Researcher: The target is a Mycobacterium antitoxin VbhA domain-containing protein, or one domain of it: MDSELTAMWAYVDARSRRLSLADRLAVRNAIASSVLEGSRPDAVSIDLLVEFACGAITIEQYRARVLADVRPRREINEHSRPN

The starting binder is a nanobody, numbered sequentially rather than by an antibody scheme: QLQLVESGGGLVQAGGSLRLSCTASGRTVAMGWFRQGPGKEREFVALIYISGGSTYYADSVKGRFTISRDNAKNTLYLQMNSLKSEDTAVYYCAAGGPRGPGGRRHTYWGKGTRVTVSS

The two are predicted to dock like this:
């Protein structure tokens, strides 16, 4: 349990090391807030946050990538079903 | 609604120490301290998970600040040593508490306690 959280923070630290002070603070604030809300950000989520914080992607690209990461791929088995 | 009450702020000389406290009125899954200095955005300081007791610190406070919790008193502490002028801020207790309406867990915030570090 604690080992997963330790690994997550180690990853955050590694990915944010080269960011400006302001961007590093923004990333750490966002991760800390997610943790307080009961979330466990994974590596993909952390990578996206870092890319957004440093300006490598726009807010629209970030939102689109986050939504794609949460939603499963659509496939033929996604038929309309009775409620 | 989760209630958080901070105390322990005050005026202290650089190099000095203070201990902040925060008492929670109910169950929490994690608690932490944030601070907001004059003209700055609020920033993460330290966090503790209630289960397991793992702690995490902002780089600017590592080695100087210690977060801890007394489970029996439902009280979070921040021991601040070797204080610097840049530590001057309002310190906010924050917690992930019970799920609110709609089943979502929200961050709850205290009103803050002011720490002023004079040179």

Where does it sit?

Modeller: On a mostly helical surface, where the target's hydrophobic Leu5, Trp9, Val35 and Leu36 lie among its charged Asp2, Arg24, Arg28 and Glu37. All structures and binding effects here are predicted, not measured.

Researcher: What is the predicted effect on binding of lysine in place of the binder's Gly52 and phenylalanine in place of Gly96?

Modeller: Negative. Gly52 in the CDR2 loop grazes target Asp2, and Gly96 in CDR3 grazes target Leu36. Lysine and phenylalanine suit those partners chemically, but may lack room. The candidate has no reliable pose to check.

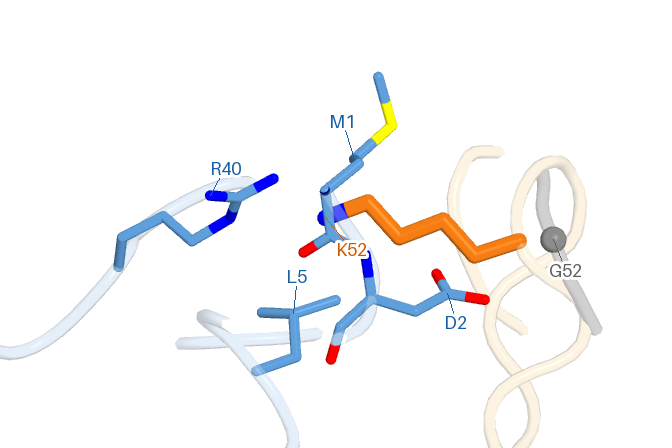
Lysine in place of Gly52, overlaid on the earlier pose near target Asp2, with the old side chain gray, the new orange and the target blue. These views use one predicted model apiece and draw its polar contacts as dashes; the text counts only contacts that most of the models share.

Researcher: Do lysine in place of Ser51, methionine in place of Ala94 and isoleucine in place of Thr107 damage the interface?

Modeller: Yes, binding likely suffers. Originally Ser51 skims target Asp2, while Ala94 skims target Leu36 and Thr107 rests against it. The new placement is uncertain, so contacts offer no explanation.

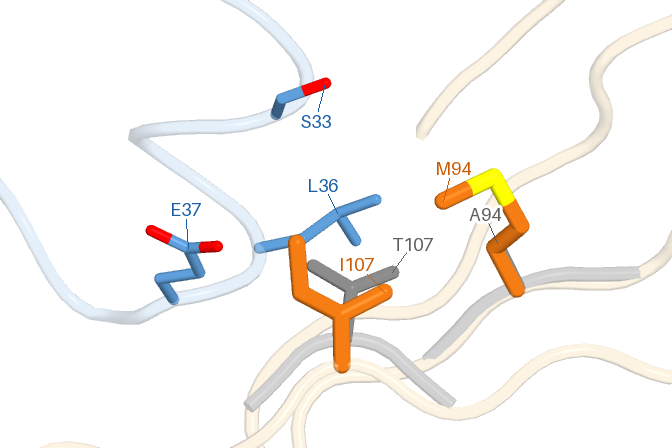
Isoleucine in place of Thr107 and methionine in place of Ala94, overlaid near target Leu36 and Glu37.

Researcher: What happens with asparagine in place of Gly32, tyrosine in place of Gly52 and methionine in place of Ser54?

Modeller: Binding probably deteriorates. The glycines lightly touch target Leu36 and Asp2 respectively, and Ser54 hydrogen-bonds to that aspartate. Methionine lacks the hydroxyl for this, which may matter, though no dependable pose emerges.

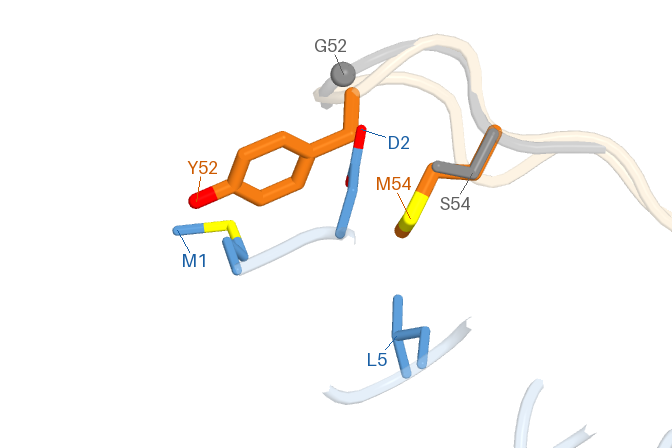
Methionine in place of Ser54 and tyrosine in place of Gly52, overlaid near target Asp2.

Researcher: Do isoleucine in place of Tyr56, tryptophan in place of Gly96 and tyrosine in place of Thr107 weaken or strengthen the association?

Modeller: They are predicted to weaken it. Tyr56 lies against target Leu5, Thr6 and Trp9 and hydrogen-bonds to Thr6. Isoleucine has neither its ring nor its hydroxyl, and the two new rings may crowd target Leu36. The resulting contacts are unresolved.

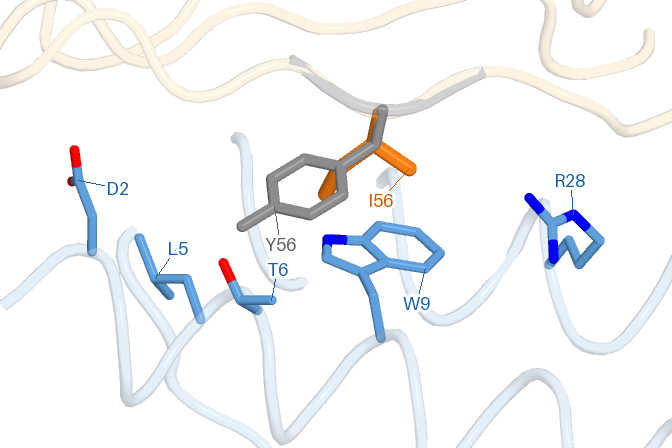
Isoleucine in place of Tyr56, overlaid near target Leu5, Thr6 and Trp9.

Researcher: Do tyrosine in place of both Gly53 and Gly96, and asparagine in place of His106, tighten or loosen the modelled complex?

Modeller: They loosen the modelled complex. The glycines only brush target Asp2 and Leu36, and His106 has no lasting partner. The loops may need glycine's flexibility, but the candidate cannot be placed reliably.

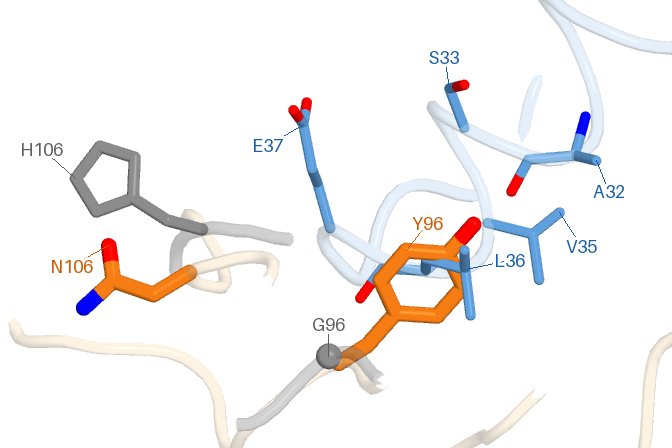
Tyrosine in place of Gly96 and asparagine in place of His106, overlaid near target Leu36 and Glu37.

Researcher: Are tyrosine in place of Gly52, leucine in place of Tyr56 and phenylalanine in place of Thr107 likely to hurt the interaction?

Modeller: Yes, they likely hurt it. Leucine cannot reproduce Tyr56's hydrogen bonds to target Thr6, and the rings add bulk where smaller residues meet target Asp2 and Leu36. With the pose unsettled, either could be responsible.

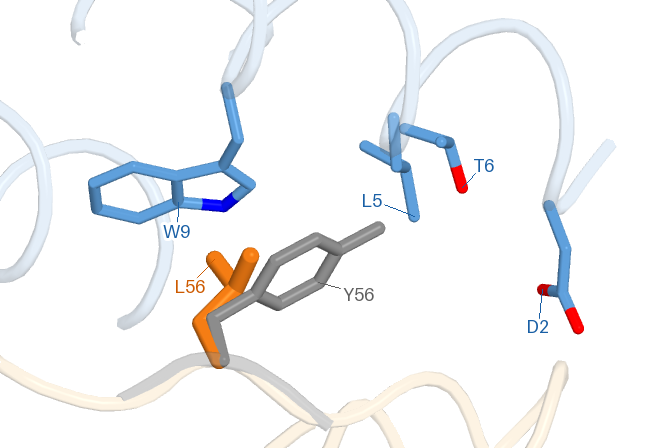
Leucine in place of Tyr56, overlaid near target Thr6 and Trp9.

Researcher: What is the expected effect of proline in place of Ala30, glutamate in place of Leu47 and arginine in place of Ser54?

Modeller: Negative. The framework's Leu47 covers target Val35 and Leu36, with Ala30 nearby, so glutamate may bury a charge. Arginine also replaces a short hydrogen-bond donor to target Asp2. There is no trustworthy pose to confirm either cost.

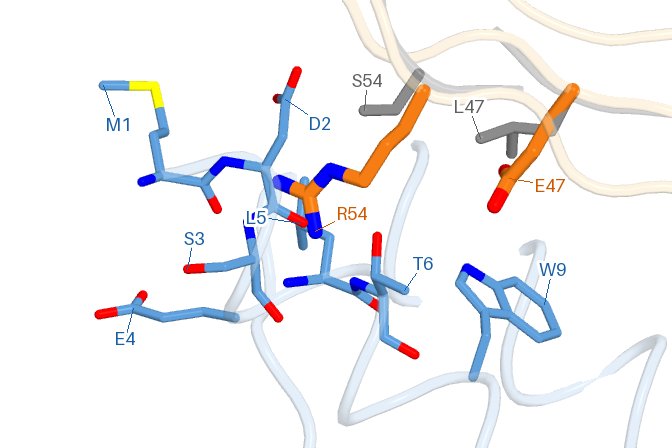
Glutamate in place of Leu47 and arginine in place of Ser54, overlaid near target Asp2, Leu5 and Trp9.

Researcher: Do serine in place of Gly52, threonine in place of Ser54 and histidine in place of Tyr56 damage the interface?

Modeller: No, they likely benefit binding, and this becomes the best design so far. Ser52 settles against target Asp2, while Thr54 gives up the hydrogen bond there. His56 keeps target Trp9 and trades target Leu5 and Thr6 for a hydrogen bond to target Arg28. Elsewhere, binder Ala30 meets target Leu36 and binder Thr107 bonds to target Glu37. No single mutation can take the credit.

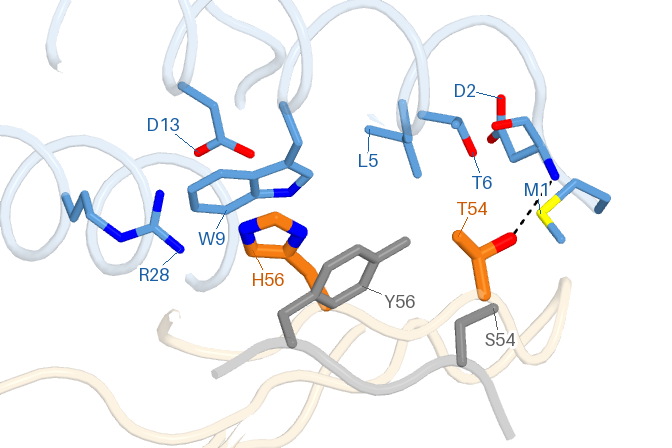
Histidine in place of Tyr56 and threonine in place of Ser54, with target Asp2, Trp9 and Arg28.

Researcher: What happens when that design carries histidine in place of Arg104 and glutamine in place of Arg105?

Modeller: Binding probably deteriorates. Position 104 loses a faint touch on target Glu75. Gln105 stays against target Glu37 and bonds to target Leu36's backbone, but binder Thr107 loses its hydrogen bond. Removing two positive charges near acidic residues may be the cost.

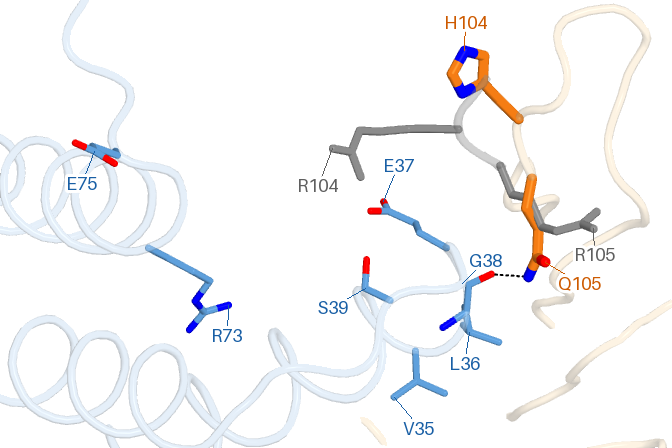
Glutamine in place of Arg105 and histidine in place of Arg104, with target Leu36, Glu37 and Glu75.

Researcher: Do tyrosine in place of Arg27, phenylalanine in place of Leu47 and lysine in place of Tyr49 weaken or strengthen the association?

Modeller: They should weaken it. Arg27 has no stable partner, but Leu47 and Tyr49 together engage target Leu5, Trp9, Val35 and Leu36. A wider ring and a charge may disturb that hydrophobic fit, though the new arrangement is uncertain.

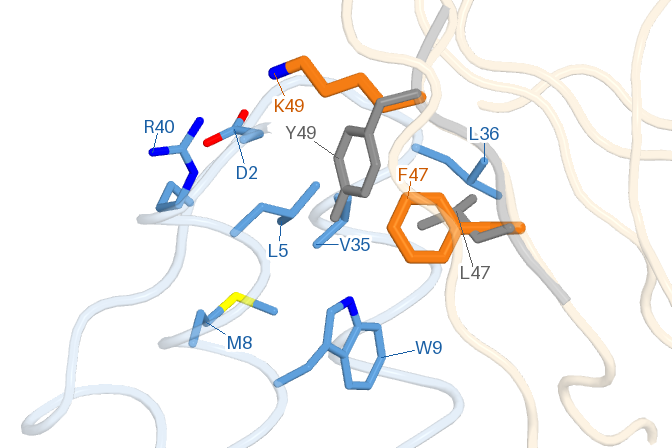
Lysine in place of Tyr49 and phenylalanine in place of Leu47, with target Leu5, Val35 and Leu36.

Researcher: Do lysine in place of Arg27, tyrosine in place of Ser52 and valine in place of Thr54 tighten or loosen the complex?

Modeller: In the model, they loosen it. Tyr52 keeps target Asp2 and adds target Met1 and Ser80, Val54 stays marginal, and Lys27 stays unengaged. Binder Thr107 loses its bond to target Glu37, yet salt bridges to target Glu78 appear, so contacts don't readily explain the decline.

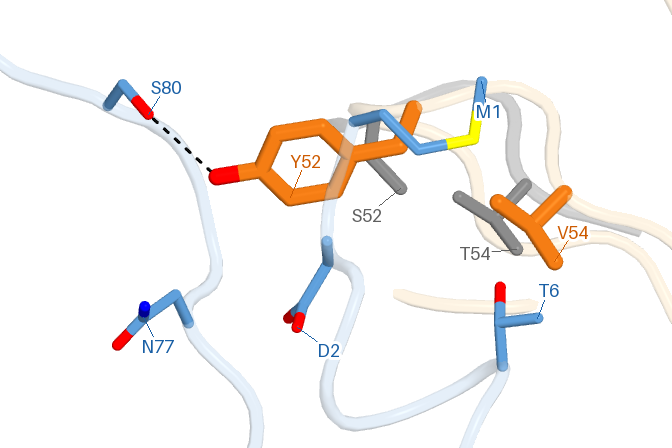
Tyrosine in place of Ser52 and valine in place of Thr54, with target Met1, Asp2 and Ser80.

Researcher: Are histidine in place of Ser51 and isoleucine in place of Ala94 likely to hurt?

Modeller: Yes, they likely hurt the interaction. Both gain contacts, His51 with target Glu78 and His79, and Ile94 with target Leu36. However, binder Leu47 leaves target Leu36 and binder Thr107 loses its hydrogen bond, so the added bulk may displace more useful contacts.

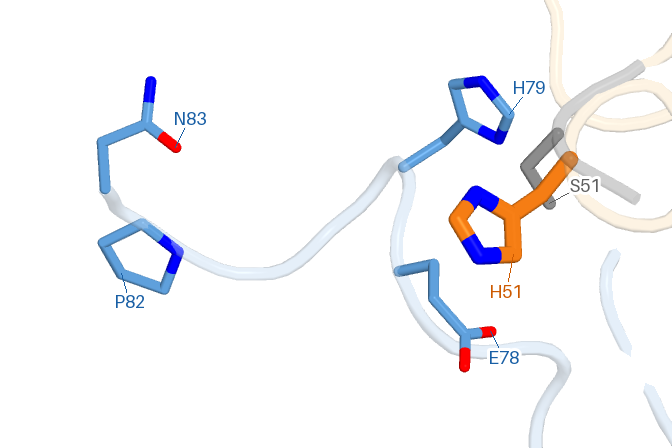
Histidine in place of Ser51, with target Glu78 and His79.

Researcher: What is the effect of tyrosine in place of His56 and valine in place of Thr107?

Modeller: Strongly positive in the prediction, making this the best design so far. Tyr56 retains histidine's partners, target Trp9 and Arg28, and reaches further to hydrogen-bond with target Asp13, a different seat from the starting tyrosine's. Val107 swaps a hydrogen bond for packing against target Leu36 and Glu37, as suits a nonpolar side chain. Binder Arg105 gains a backbone bond with target Glu37, while binder Tyr57 loses one to target Arg28. The mutations' shares can't be separated.

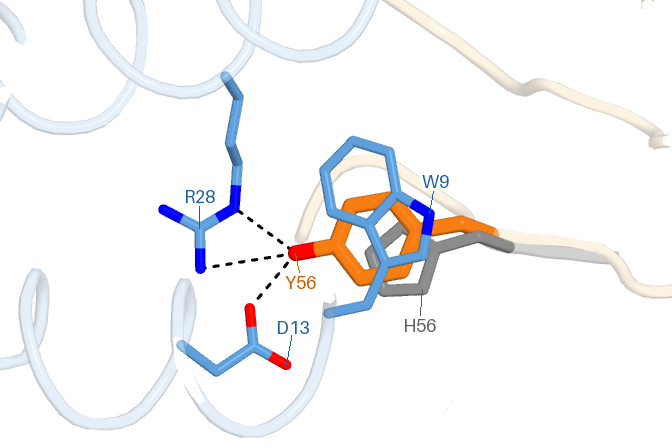
Tyrosine in place of His56, with target Trp9, Asp13 and Arg28.

Researcher: From there, do valine in place of Ala30, asparagine in place of Arg105 and aspartate in place of His106 damage the interface?

Modeller: No, binding likely holds about level, and the candidate isn't kept. Val30 in CDR1 presses on target Val35 and Leu36, which alanine only grazes, but binder Leu47 shifts from target Leu36 to Ala32. Asn105 preserves the backbone bond with target Glu37, and position 106 remains unengaged. Gains and losses may cancel.

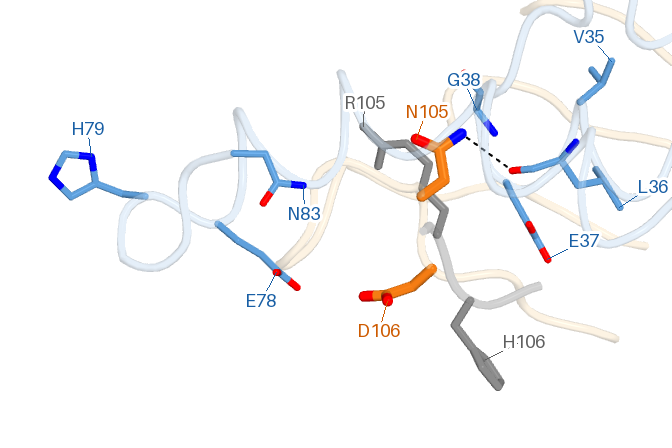
Asparagine in place of Arg105 and aspartate in place of His106, with target Leu36 and Glu37.

Researcher: What happens with tryptophan in place of Ile50, proline in place of Gly103 and glycine in place of Arg104?

Modeller: Binding probably deteriorates. Positions 50 and 103 have no steady partner before or after. Arg104's salt bridge to target Glu37 disappears, as does binder Arg105's backbone bond there, suggesting a cost in charge pairing or loop shape.

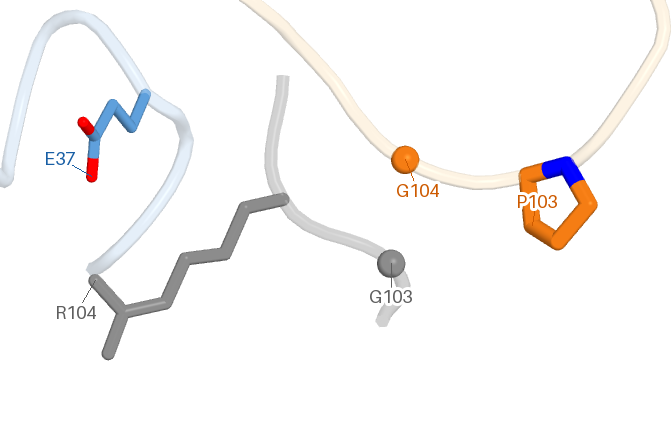
Glycine in place of Arg104 and proline in place of Gly103, with target Glu37.

Researcher: Do methionine in place of Ser51, glutamine in place of Gly96 and histidine in place of Gly97 weaken or strengthen the association?

Modeller: They are predicted to weaken it greatly. Of the original three, only Gly96 even brushes the target, at Leu36. No credible pose emerges, perhaps because CDR3 needs its glycines to turn.

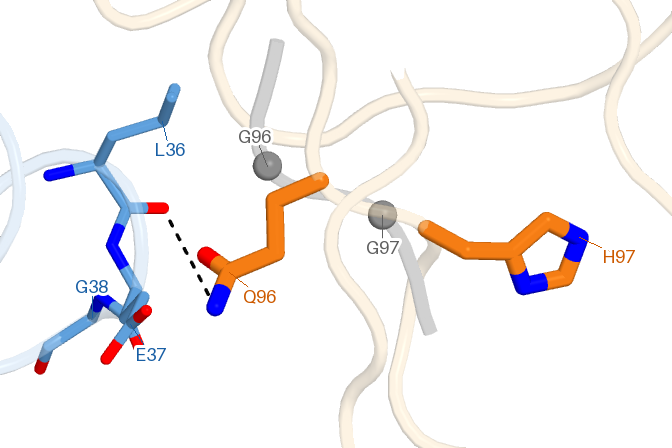
Glutamine in place of Gly96 and histidine in place of Gly97, with target Leu36 and Glu37.

Researcher: Do alanine in place of Ser52, lysine in place of Thr54 and glutamine in place of Gly97 tighten or loosen the complex?

Modeller: They loosen the modelled complex severely. Ser52 and Thr54 sit against target Asp2 and Leu5 respectively, while Gly97 makes no regular contact. A long, charged lysine may fit poorly beside that leucine, but the candidate's placement is unclear.

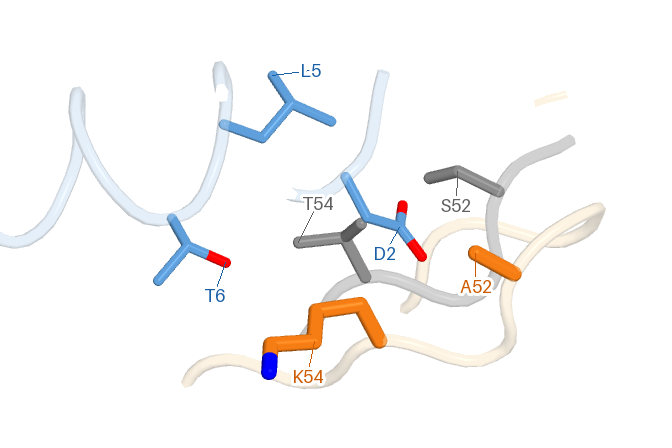
Lysine in place of Thr54 and alanine in place of Ser52, with target Asp2 and Leu5.

Researcher: Are valine in place of Ala30, aspartate in place of Tyr49 and lysine in place of Pro98 likely to hurt?

Modeller: No, they are actually expected to help, giving a new best design so far. The pose shifts, Val30 packs against target Val35 and Leu36, and binder Arg99 bonds to target Gly38's backbone. Position 98 remains unengaged. Asp49 keeps target Leu5, loses target Val35 and Trp9, and sits near the like charge of target Asp2, so its contacts don't explain the gain. Val30 also appears in the level candidate, so it can't simply be credited.

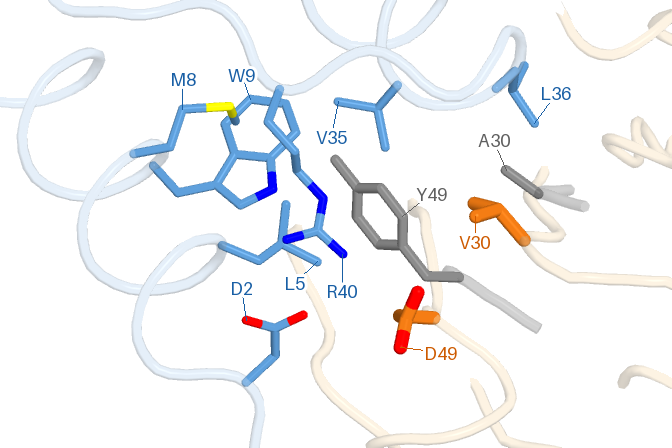
Aspartate in place of Tyr49 and valine in place of Ala30, with target Asp2, Leu5, Val35 and Leu36.

Researcher: On that design, what is the effect of lysine in place of Thr54 and glutamine in place of Arg99?

Modeller: Sharply negative, by prediction. Thr54 bonds to target Asp2's backbone and rests on target Leu5, whereas lysine only skims the surface. Gln99 loses the bond to target Gly38. The pose moves and binder Ser52 leaves target Met1, suggesting that both loops lose an anchor.

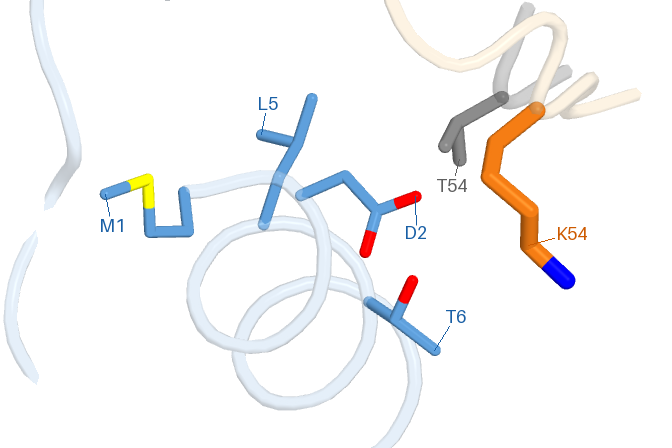
Lysine in place of Thr54, with target Met1, Asp2 and Leu5.

Researcher: Which design is best overall?

Modeller: The one carrying Val30, Asp49, Ser52, Thr54, Lys98 and Val107, with Tyr56 restored. Its interface is confidently modelled, and its predicted binding is far better than the starting design's: QLQLVESGGGLVQAGGSLRLSCTASGRTVVMGWFRQGPGKEREFVALIDISSGTTYYADSVKGRFTISRDNAKNTLYLQMNSLKSEDTAVYYCAAGGKRGPGGRRHVYWGKGTRVTVSS

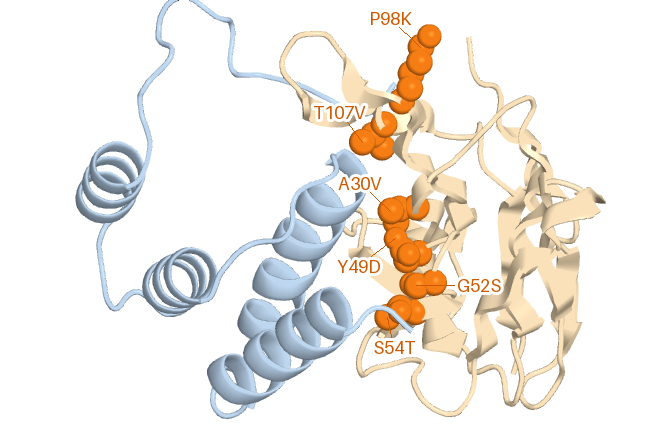
The final complex, with the target pale blue, the binder pale orange and side chains that differ from the start as orange spheres.

Researcher: So what does this target want from a binder?

Modeller: The predictions favor hydrophobic cover over target Ala32, Val35 and Leu36, supplied by binder Val30, Phe34, Phe44, Leu47 and Val107. At binder position 56 they favor a hydrogen-bonding aromatic ring that reaches target Trp9, Asp13 and Arg28, and at 52 and 54, small hydroxyl-bearing residues against the target's N-terminus. Around these, binder Asp59 pairs with target Arg24, and the CDR3 arginines hold target Glu37 and Gly38, partly through backbone bonds.

They disfavor candidates that enlarge binder Gly96 or Ala94, replace Leu47, put a long side chain at 54, or remove Arg99 or Arg104. Those mutations always come with others, so each warning is an inference.